# Side-chain edits to a nanobody against a LysR family regulator

A glutamate in one of the target's helices lay between the second and third binding loops, CDR2 and CDR3, of the starting nanobody. The target was a LysR family transcriptional regulator from Mailhella, possibly a single domain of it. All structures and binding effects described here were computed rather than measured.

Target sequence: MKIPVKVRYRLWLECENEYVFGNGVAALLLGVEELGSLKKAAESLDMPYRGAWGRIHKAEKALGIALLDRPSDRQKGVTLTEDGRRLLEFFQRVDGQCGDHLARCLEEENPEYFEIDGIGH

Starting nanobody: QVQLVESGGGSVQAGGSLRLSCAASGTTSSIRLMGWFRQAPGKEREGVAALYFGLGFIYYADSVKGRFTVSLDNAKNTVYLQMNSLKPEDTALYYCAANRRAGVFSKPDTDDFYWGQGTQVTVSA

Modelled complex:
């Protein structure tokens, strides 16, 4: 009898030993790209709007680059900077490759007491 | 490698409800994104709703927010689209789609997605 398990991992980026970018910031940037608004992105993630900005600003400060463009017209929504888009794409690509590789590693394993029920969720 | 099978389409009157299902099979363990597109006659295919695995983000097009709900049954590798308060404008061929990368669903590169065959939804006035 095998115990069903799900294998999970997390990918994050650090700068000078500080956490700067992971699933939380990635989800906010993705939400801005999909919805055209950080407020809508935060709402979709059930996150306070000011907390969403705090996460973005912390990442920007640690990285020394801007991730969002904020137009001077407050009625216009924010967008990703070119650096922000590149970083999001990089993170998504590497995270996907990690998941793919982990799946291949687990196919080569034949654990006696566990049944692998999924990964990367 | 990944096969997607949709079901649940049909015809309803305006104001009615339908629930679509998309069962994924094959090498599903690395799927990062599953969701629904639709294509109405004479229009381009558009993203409707998507669930990004691991990120906690769910996308809905503005035209369906509050009326459509996407959900996941992990045990069955099945994504559902609950469509309530249907309008004639929702009439379209609905496609299930899956991607091994968590790209941008509203601006998809169609070559990166696995696609189902589609299921017709028709909403009468």

Numbering runs sequentially along each chain, not by an antibody scheme. The glutamate was target Glu34, flanked by Leu30 and Leu35. Each design edited the binder's parent sequence, the best one up to that point, and was compared with it.

## 1. Ser30→Gly and Arg100→Pro

Ser30→Gly in CDR1 with Arg100→Pro in CDR3 left the binder's predicted hold on the target about as it was. The serine's hydrogen bond and the arginine's salt bridge to target Asp100 both disappeared, while binder Arg32 gained a hydrogen bond to the backbone of target Gly96. The bonds to Asp100 therefore seemed dispensable or readily offset. The parent sequence was retained.

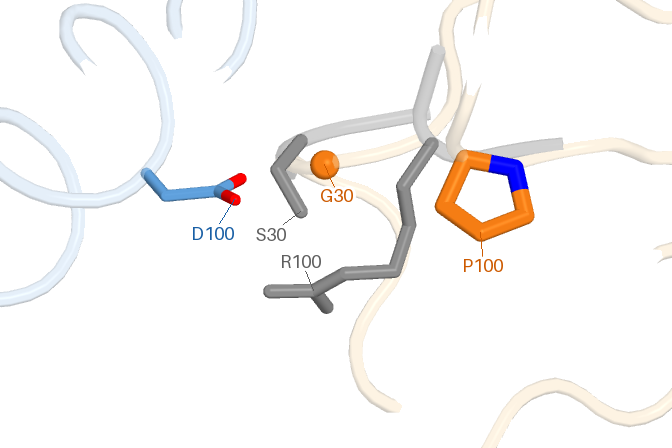
Ser30→Gly and Arg100→Pro beside target Asp100, with old side chains in gray, new ones in orange and target residues in blue. Here and below, any dashes link polar atoms that lie close in one sampled model; the description keeps to bonds found in a majority of the models.

## 2. Ile58→Gly and Tyr59→Trp

Ile58→Gly with Tyr59→Trp, both in CDR2, was predicted to be roughly affinity-neutral and was not kept. Tyrosine had rested against target Glu34 and Leu35, and tryptophan preserved the Glu34 contact, suggesting that another aromatic ring could serve. Position 58 only grazed the target before and after.

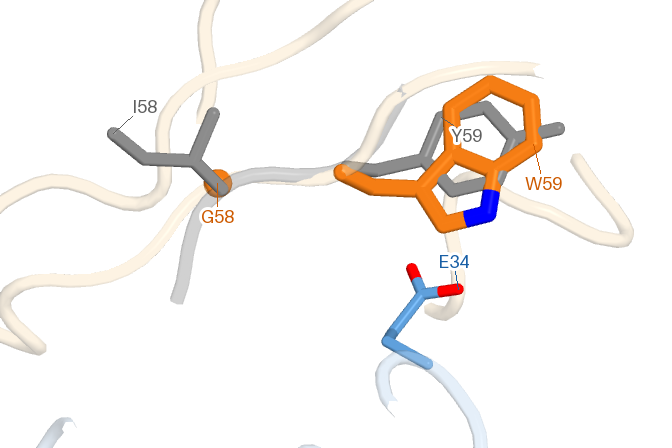
Tyr59→Trp and Ile58→Gly near target Glu34, with the old binder laid onto the new pose.

## 3. Tyr52→Leu and Phe53→Leu

Tyr52→Leu with Phe53→Leu in CDR2 made the modelled binder far less sticky toward the target, and both were discarded. Tyr52 had lain against target Leu30 and hydrogen-bonded to Glu34, whereas Phe53 only brushed target His121. The variant could not be placed reliably, so its contacts offered no explanation.

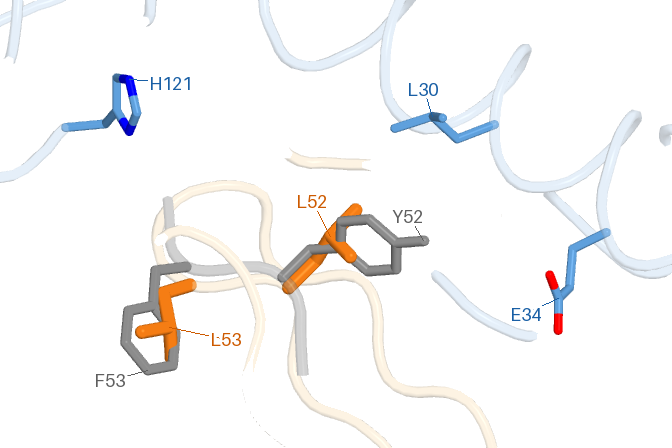
Tyr52→Leu and Phe53→Leu with target Leu30, Glu34 and His121.

## 4. Tyr59→Thr

Tyr59→Thr loosened the predicted hold and was dropped. No dependable binding geometry emerged, but a short, branched threonine probably could not cover target Glu34 and Leu35 as the ring had.

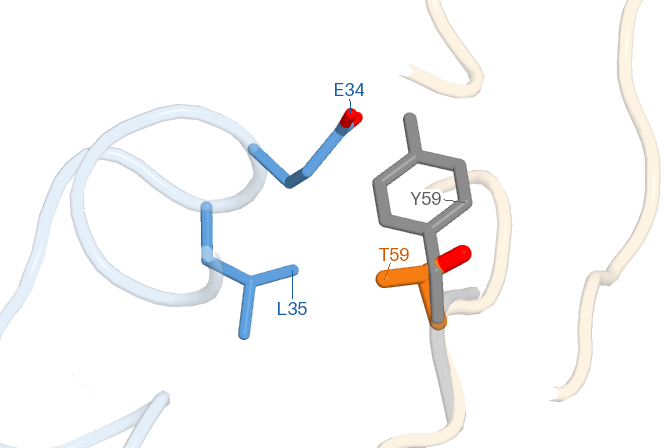
Tyr59→Thr beside target Glu34 and Leu35.

## 5. Tyr52→Arg

Tyr52→Arg was an affinity-reducing edit in the prediction and was set aside. Although arginine could in principle pair with target Glu34, the complex remained uncertain. A flexible, charged chain may have been a poor substitute for a ring against target Leu30.

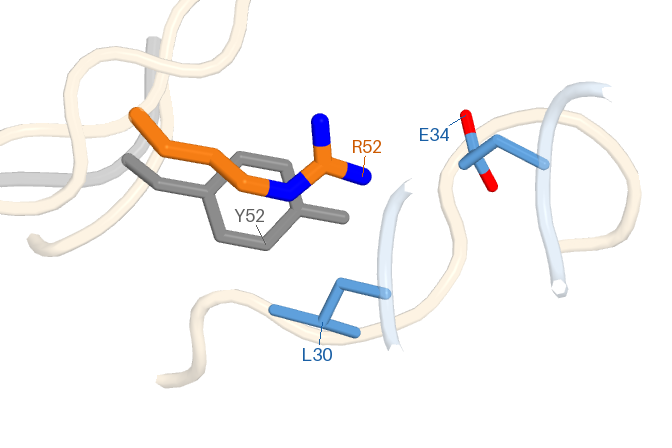
Tyr52→Arg beside target Leu30 and Glu34.

## 6. Tyr52→Gln and Phe53→Leu

Tyr52→Gln with Phe53→Leu rendered the binder less sticky in the model, so the parent sequence stood. Glutamine still met target Leu30 but lacked the hydrogen bond to Glu34, and Leu53 made no lasting contact. Since Leu53 also appeared in design 3, the steeper decline there pointed to leucine suiting position 52 less than glutamine did.

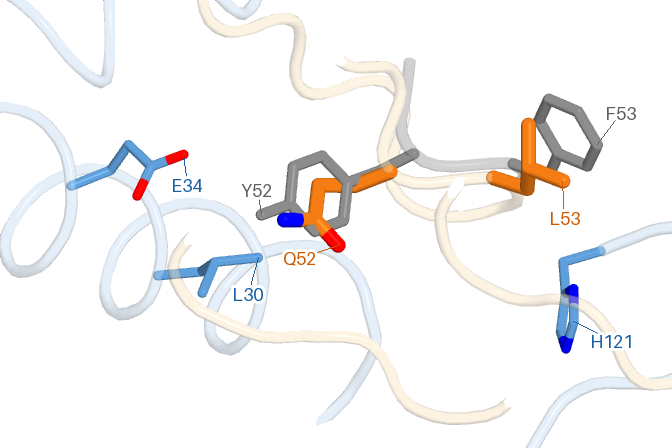
Tyr52→Gln and Phe53→Leu with target Leu30, Glu34 and His121.

## 7. Ile58→Val and Tyr59→Lys

Ile58→Val with Tyr59→Lys left the predicted hold far looser, and neither was kept. The binder's position was unresolved. Losing the ring over target Glu34 and Leu35 was a plausible cause, consistent with design 4, although a contribution from valine could not be excluded.

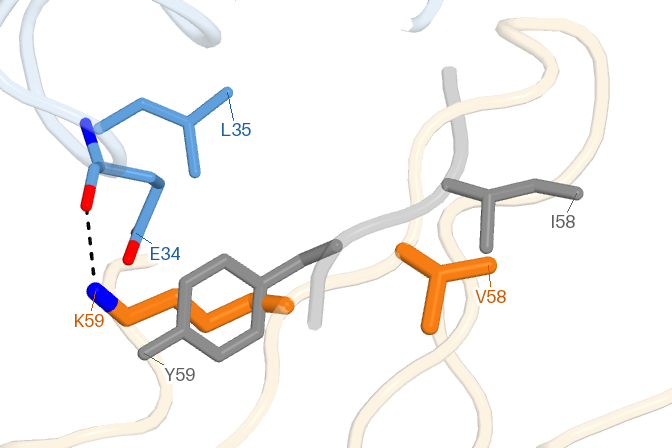
Tyr59→Lys and Ile58→Val near target Glu34 and Leu35.

## 8. Ser29→Phe and Phe57→Leu

Ser29→Phe in CDR1 with Phe57→Leu in CDR2 was predicted to enhance affinity, and this design became the parent sequence. Serine had touched target Ile119, whereas phenylalanine settled among target Val7, Tyr9, Leu102, Ala103 and His121, a largely nonpolar surface suited to a ring. Leu57 kept the contacts with target Leu30, Gly31 and Leu45 but gave up Glu34, Leu35 and Ser44. Binder Phe53 and framework Asn77 also came against target Ile119. Burial of Phe29 was an attractive explanation, but neither edit was tested alone.

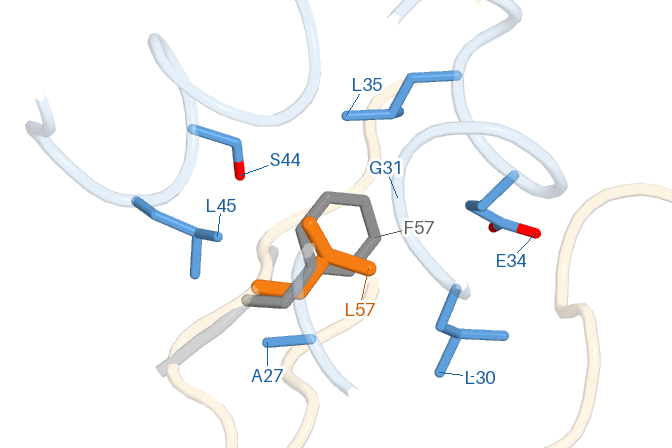
Phe57→Leu among target Leu30, Gly31, Glu34, Leu35, Ser44 and Leu45.

## 9. Tyr52→Val

Tyr52→Val made the binder less sticky by prediction and was not adopted. Valine lost the tyrosine's contact with target Leu30 and the binder shifted, parting its Phe29 from target Val7 and Leu102 and breaking the hydrogen bond from its Arg32 to target Tyr9. Tyr52 showed no hydrogen bond to Glu34 in this parent sequence, so the ring itself appeared to help seat the binder.

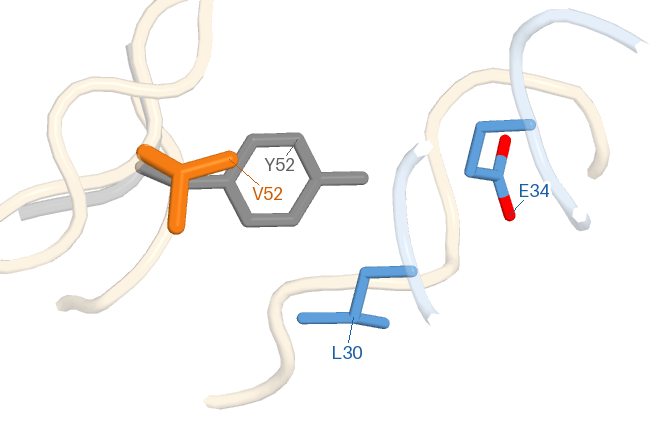
Tyr52→Val beside target Leu30 and Glu34.

## 10. Ile58→Thr and Arg100→His

Ile58→Thr with Arg100→His left the computed hold essentially unchanged, as was the parent sequence. Threonine kept a backbone hydrogen bond to target Ser44 and added one through its hydroxyl, while histidine lost the salt bridge to target Asp100. Binder Gly54 also gained a backbone hydrogen bond to target Asn23. These changes may have cancelled, or each may have mattered little.

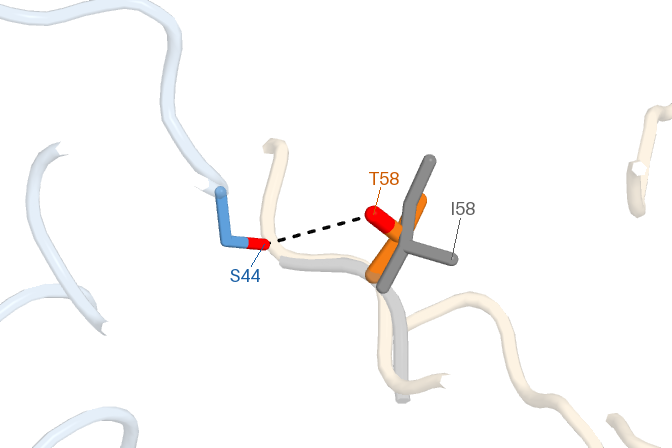
Ile58→Thr beside target Ser44.

## 11. Val104→Leu

Val104→Leu in CDR3 was predicted to be affinity-enhancing and was carried forward. Valine had rested on target Glu34, and the longer leucine reached Glu33 as well. Glutamate has a nonpolar stem beneath its charge, which leucine probably covered more fully.

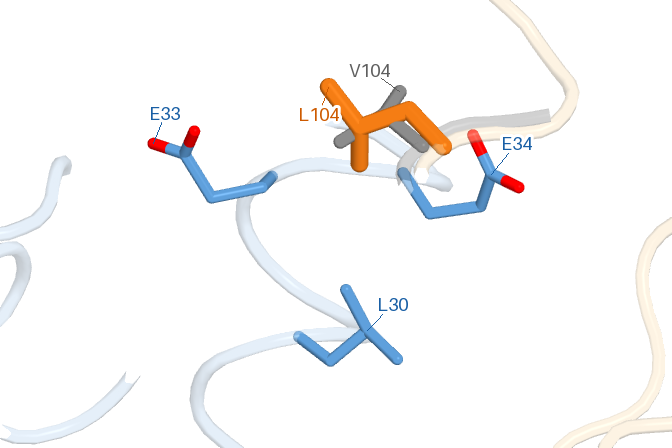
Val104→Leu with target Leu30, Glu33 and Glu34.

## 12. Ser30→Gly and Gly103→Arg

Ser30→Gly with Gly103→Arg in CDR3 made the modelled binder stickier, and both entered the parent sequence. Serine now only skimmed target Gly99 and Asp100, whereas glycine formed a backbone-to-backbone hydrogen bond with target Gly120, perhaps through its greater flexibility. Arg103 found no stable partner. Binder Thr27 gained a hydrogen bond to target Glu107, and binder Arg32 lost one to target His121. Neither edit could be credited alone, and Gly30 had brought no net gain in the different setting of design 1.

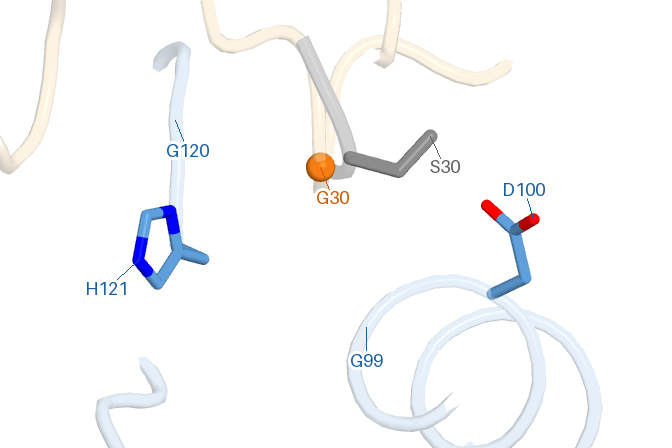
Ser30→Gly near target Gly99, Asp100, Gly120 and His121.

## 13. Arg32→Gln and Leu57→Ala

Arg32→Gln in CDR1 with Leu57→Ala greatly loosened the predicted hold, and the pair was rejected. Neutral glutamine still hydrogen-bonded to target Asp95 but lost the salt bridge to it and the hydrogen bond to target Tyr9. Alanine retained little of leucine's packing against target Leu30, Gly31 and Leu45. The binder's backbone bonds to target Gly120 and Ser44 also vanished, and new contacts around target Asn23 and Ala27 evidently did not compensate. Either edit could have been responsible.

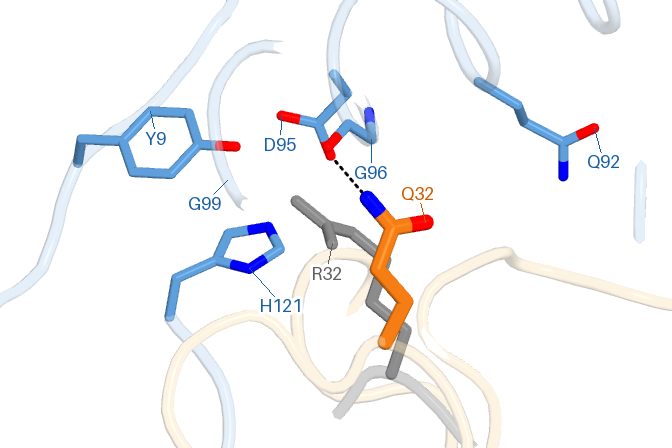
Arg32→Gln with target Tyr9, Asp95 and His121.

## 14. Leu104→Val

The reversion Leu104→Val reduced predicted affinity, so leucine stayed. Valine kept target Glu34 but lost Glu33, mirroring design 11 and supporting the inference that reach mattered here.

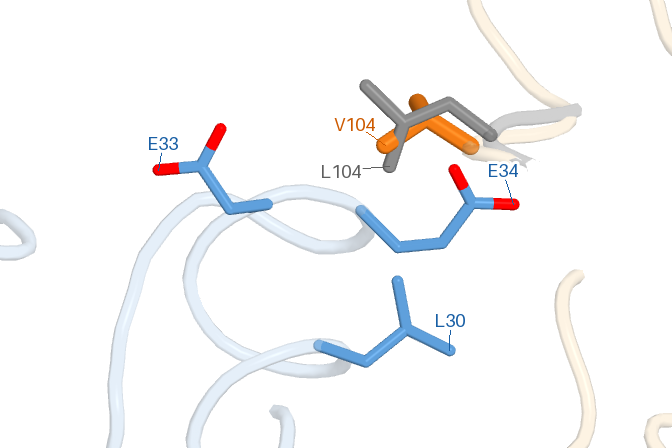
Leu104→Val with target Leu30, Glu33 and Glu34.

## 15. Leu104→Val and Phe105→Val

Leu104→Val with Phe105→Val in CDR3 gave a binder predicted to be less sticky, and was not retained. Val104 made only glancing contact with target Leu30, Glu33 and Glu34, while position 105 kept its backbone hydrogen bond to Glu34. Val104 alone had already been unfavorable, leaving the effect of Val105 unclear.

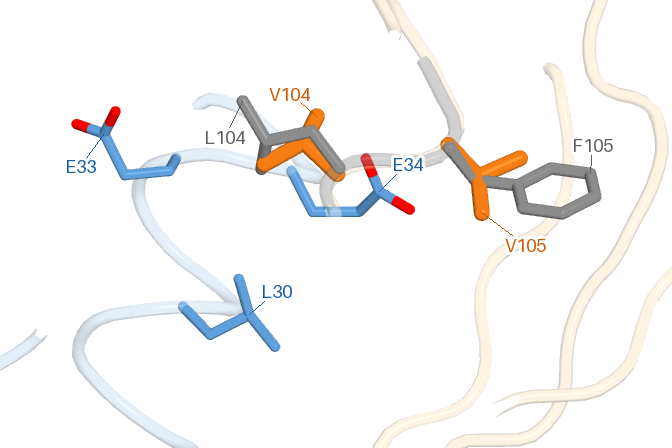
Leu104→Val and Phe105→Val near target Leu30, Glu33 and Glu34.

## 16. Phe105→Ile

Phe105→Ile tightened the predicted hold and was kept. Both residues bonded to target Glu34 through the backbone, so local contacts did not explain the gain. Binder Ile31 acquired a backbone-to-backbone hydrogen bond with target Gly120, which hinted at an indirect effect.

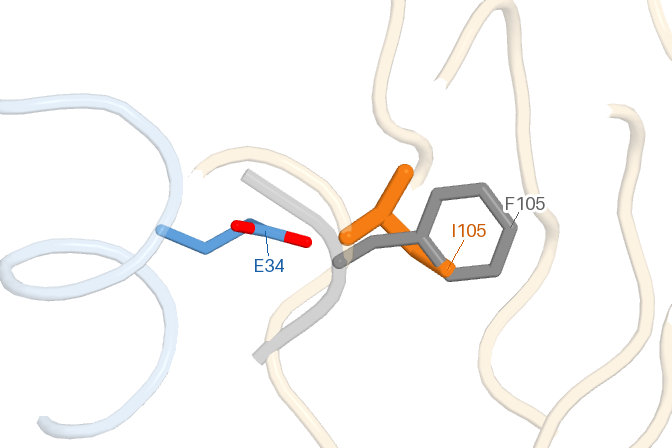
Phe105→Ile beside target Glu34.

## The resulting binder and the target's preferences

Design 16 was the best overall, with a confidently modelled interface and far better predicted binding than the starting nanobody. It carried Ser29→Phe, Ser30→Gly, Phe57→Leu, Gly103→Arg, Val104→Leu and Phe105→Ile.

Final sequence: QVQLVESGGGSVQAGGSLRLSCAASGTTFGIRLMGWFRQAPGKEREGVAALYFGLGLIYYADSVKGRFTVSLDNAKNTVYLQMNSLKPEDTALYYCAANRRARLISKPDTDDFYWGQGTQVTVSA

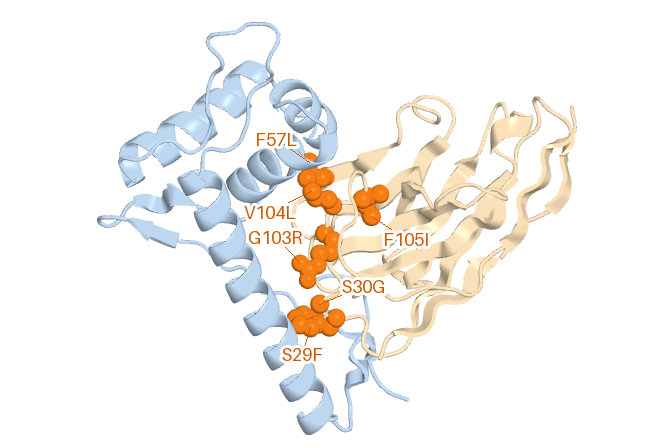
The final complex, with the target in pale blue, the binder in pale orange and side chains differing from the start as orange spheres.

Around target Glu34, the predictions favored tyrosine at binder position 52, an aromatic ring at 59, leucine at 104 and isoleucine at 105, with backbone hydrogen bonds from 105 and Ser106. Leu57 covered the neighboring nonpolar surface. In CDR1, the favored designs placed Phe29 in the patch around target Tyr9 and Leu102, paired Arg32 with target Asp95, and bonded the backbone of Gly30 and Ile31 to target Gly120. Support for positions 29, 30, 32, 57 and 103 came only from paired edits, while 58 and 100 appeared tolerant.

The predictions disfavored every replacement tried for Tyr52, nonaromatic residues at 59, valine at 104, and the joint removal of the Arg32 charge and the Leu57 bulk. Near Glu34, they favored rings and nonpolar side chains of sufficient reach over an added positive charge at 52 or 59.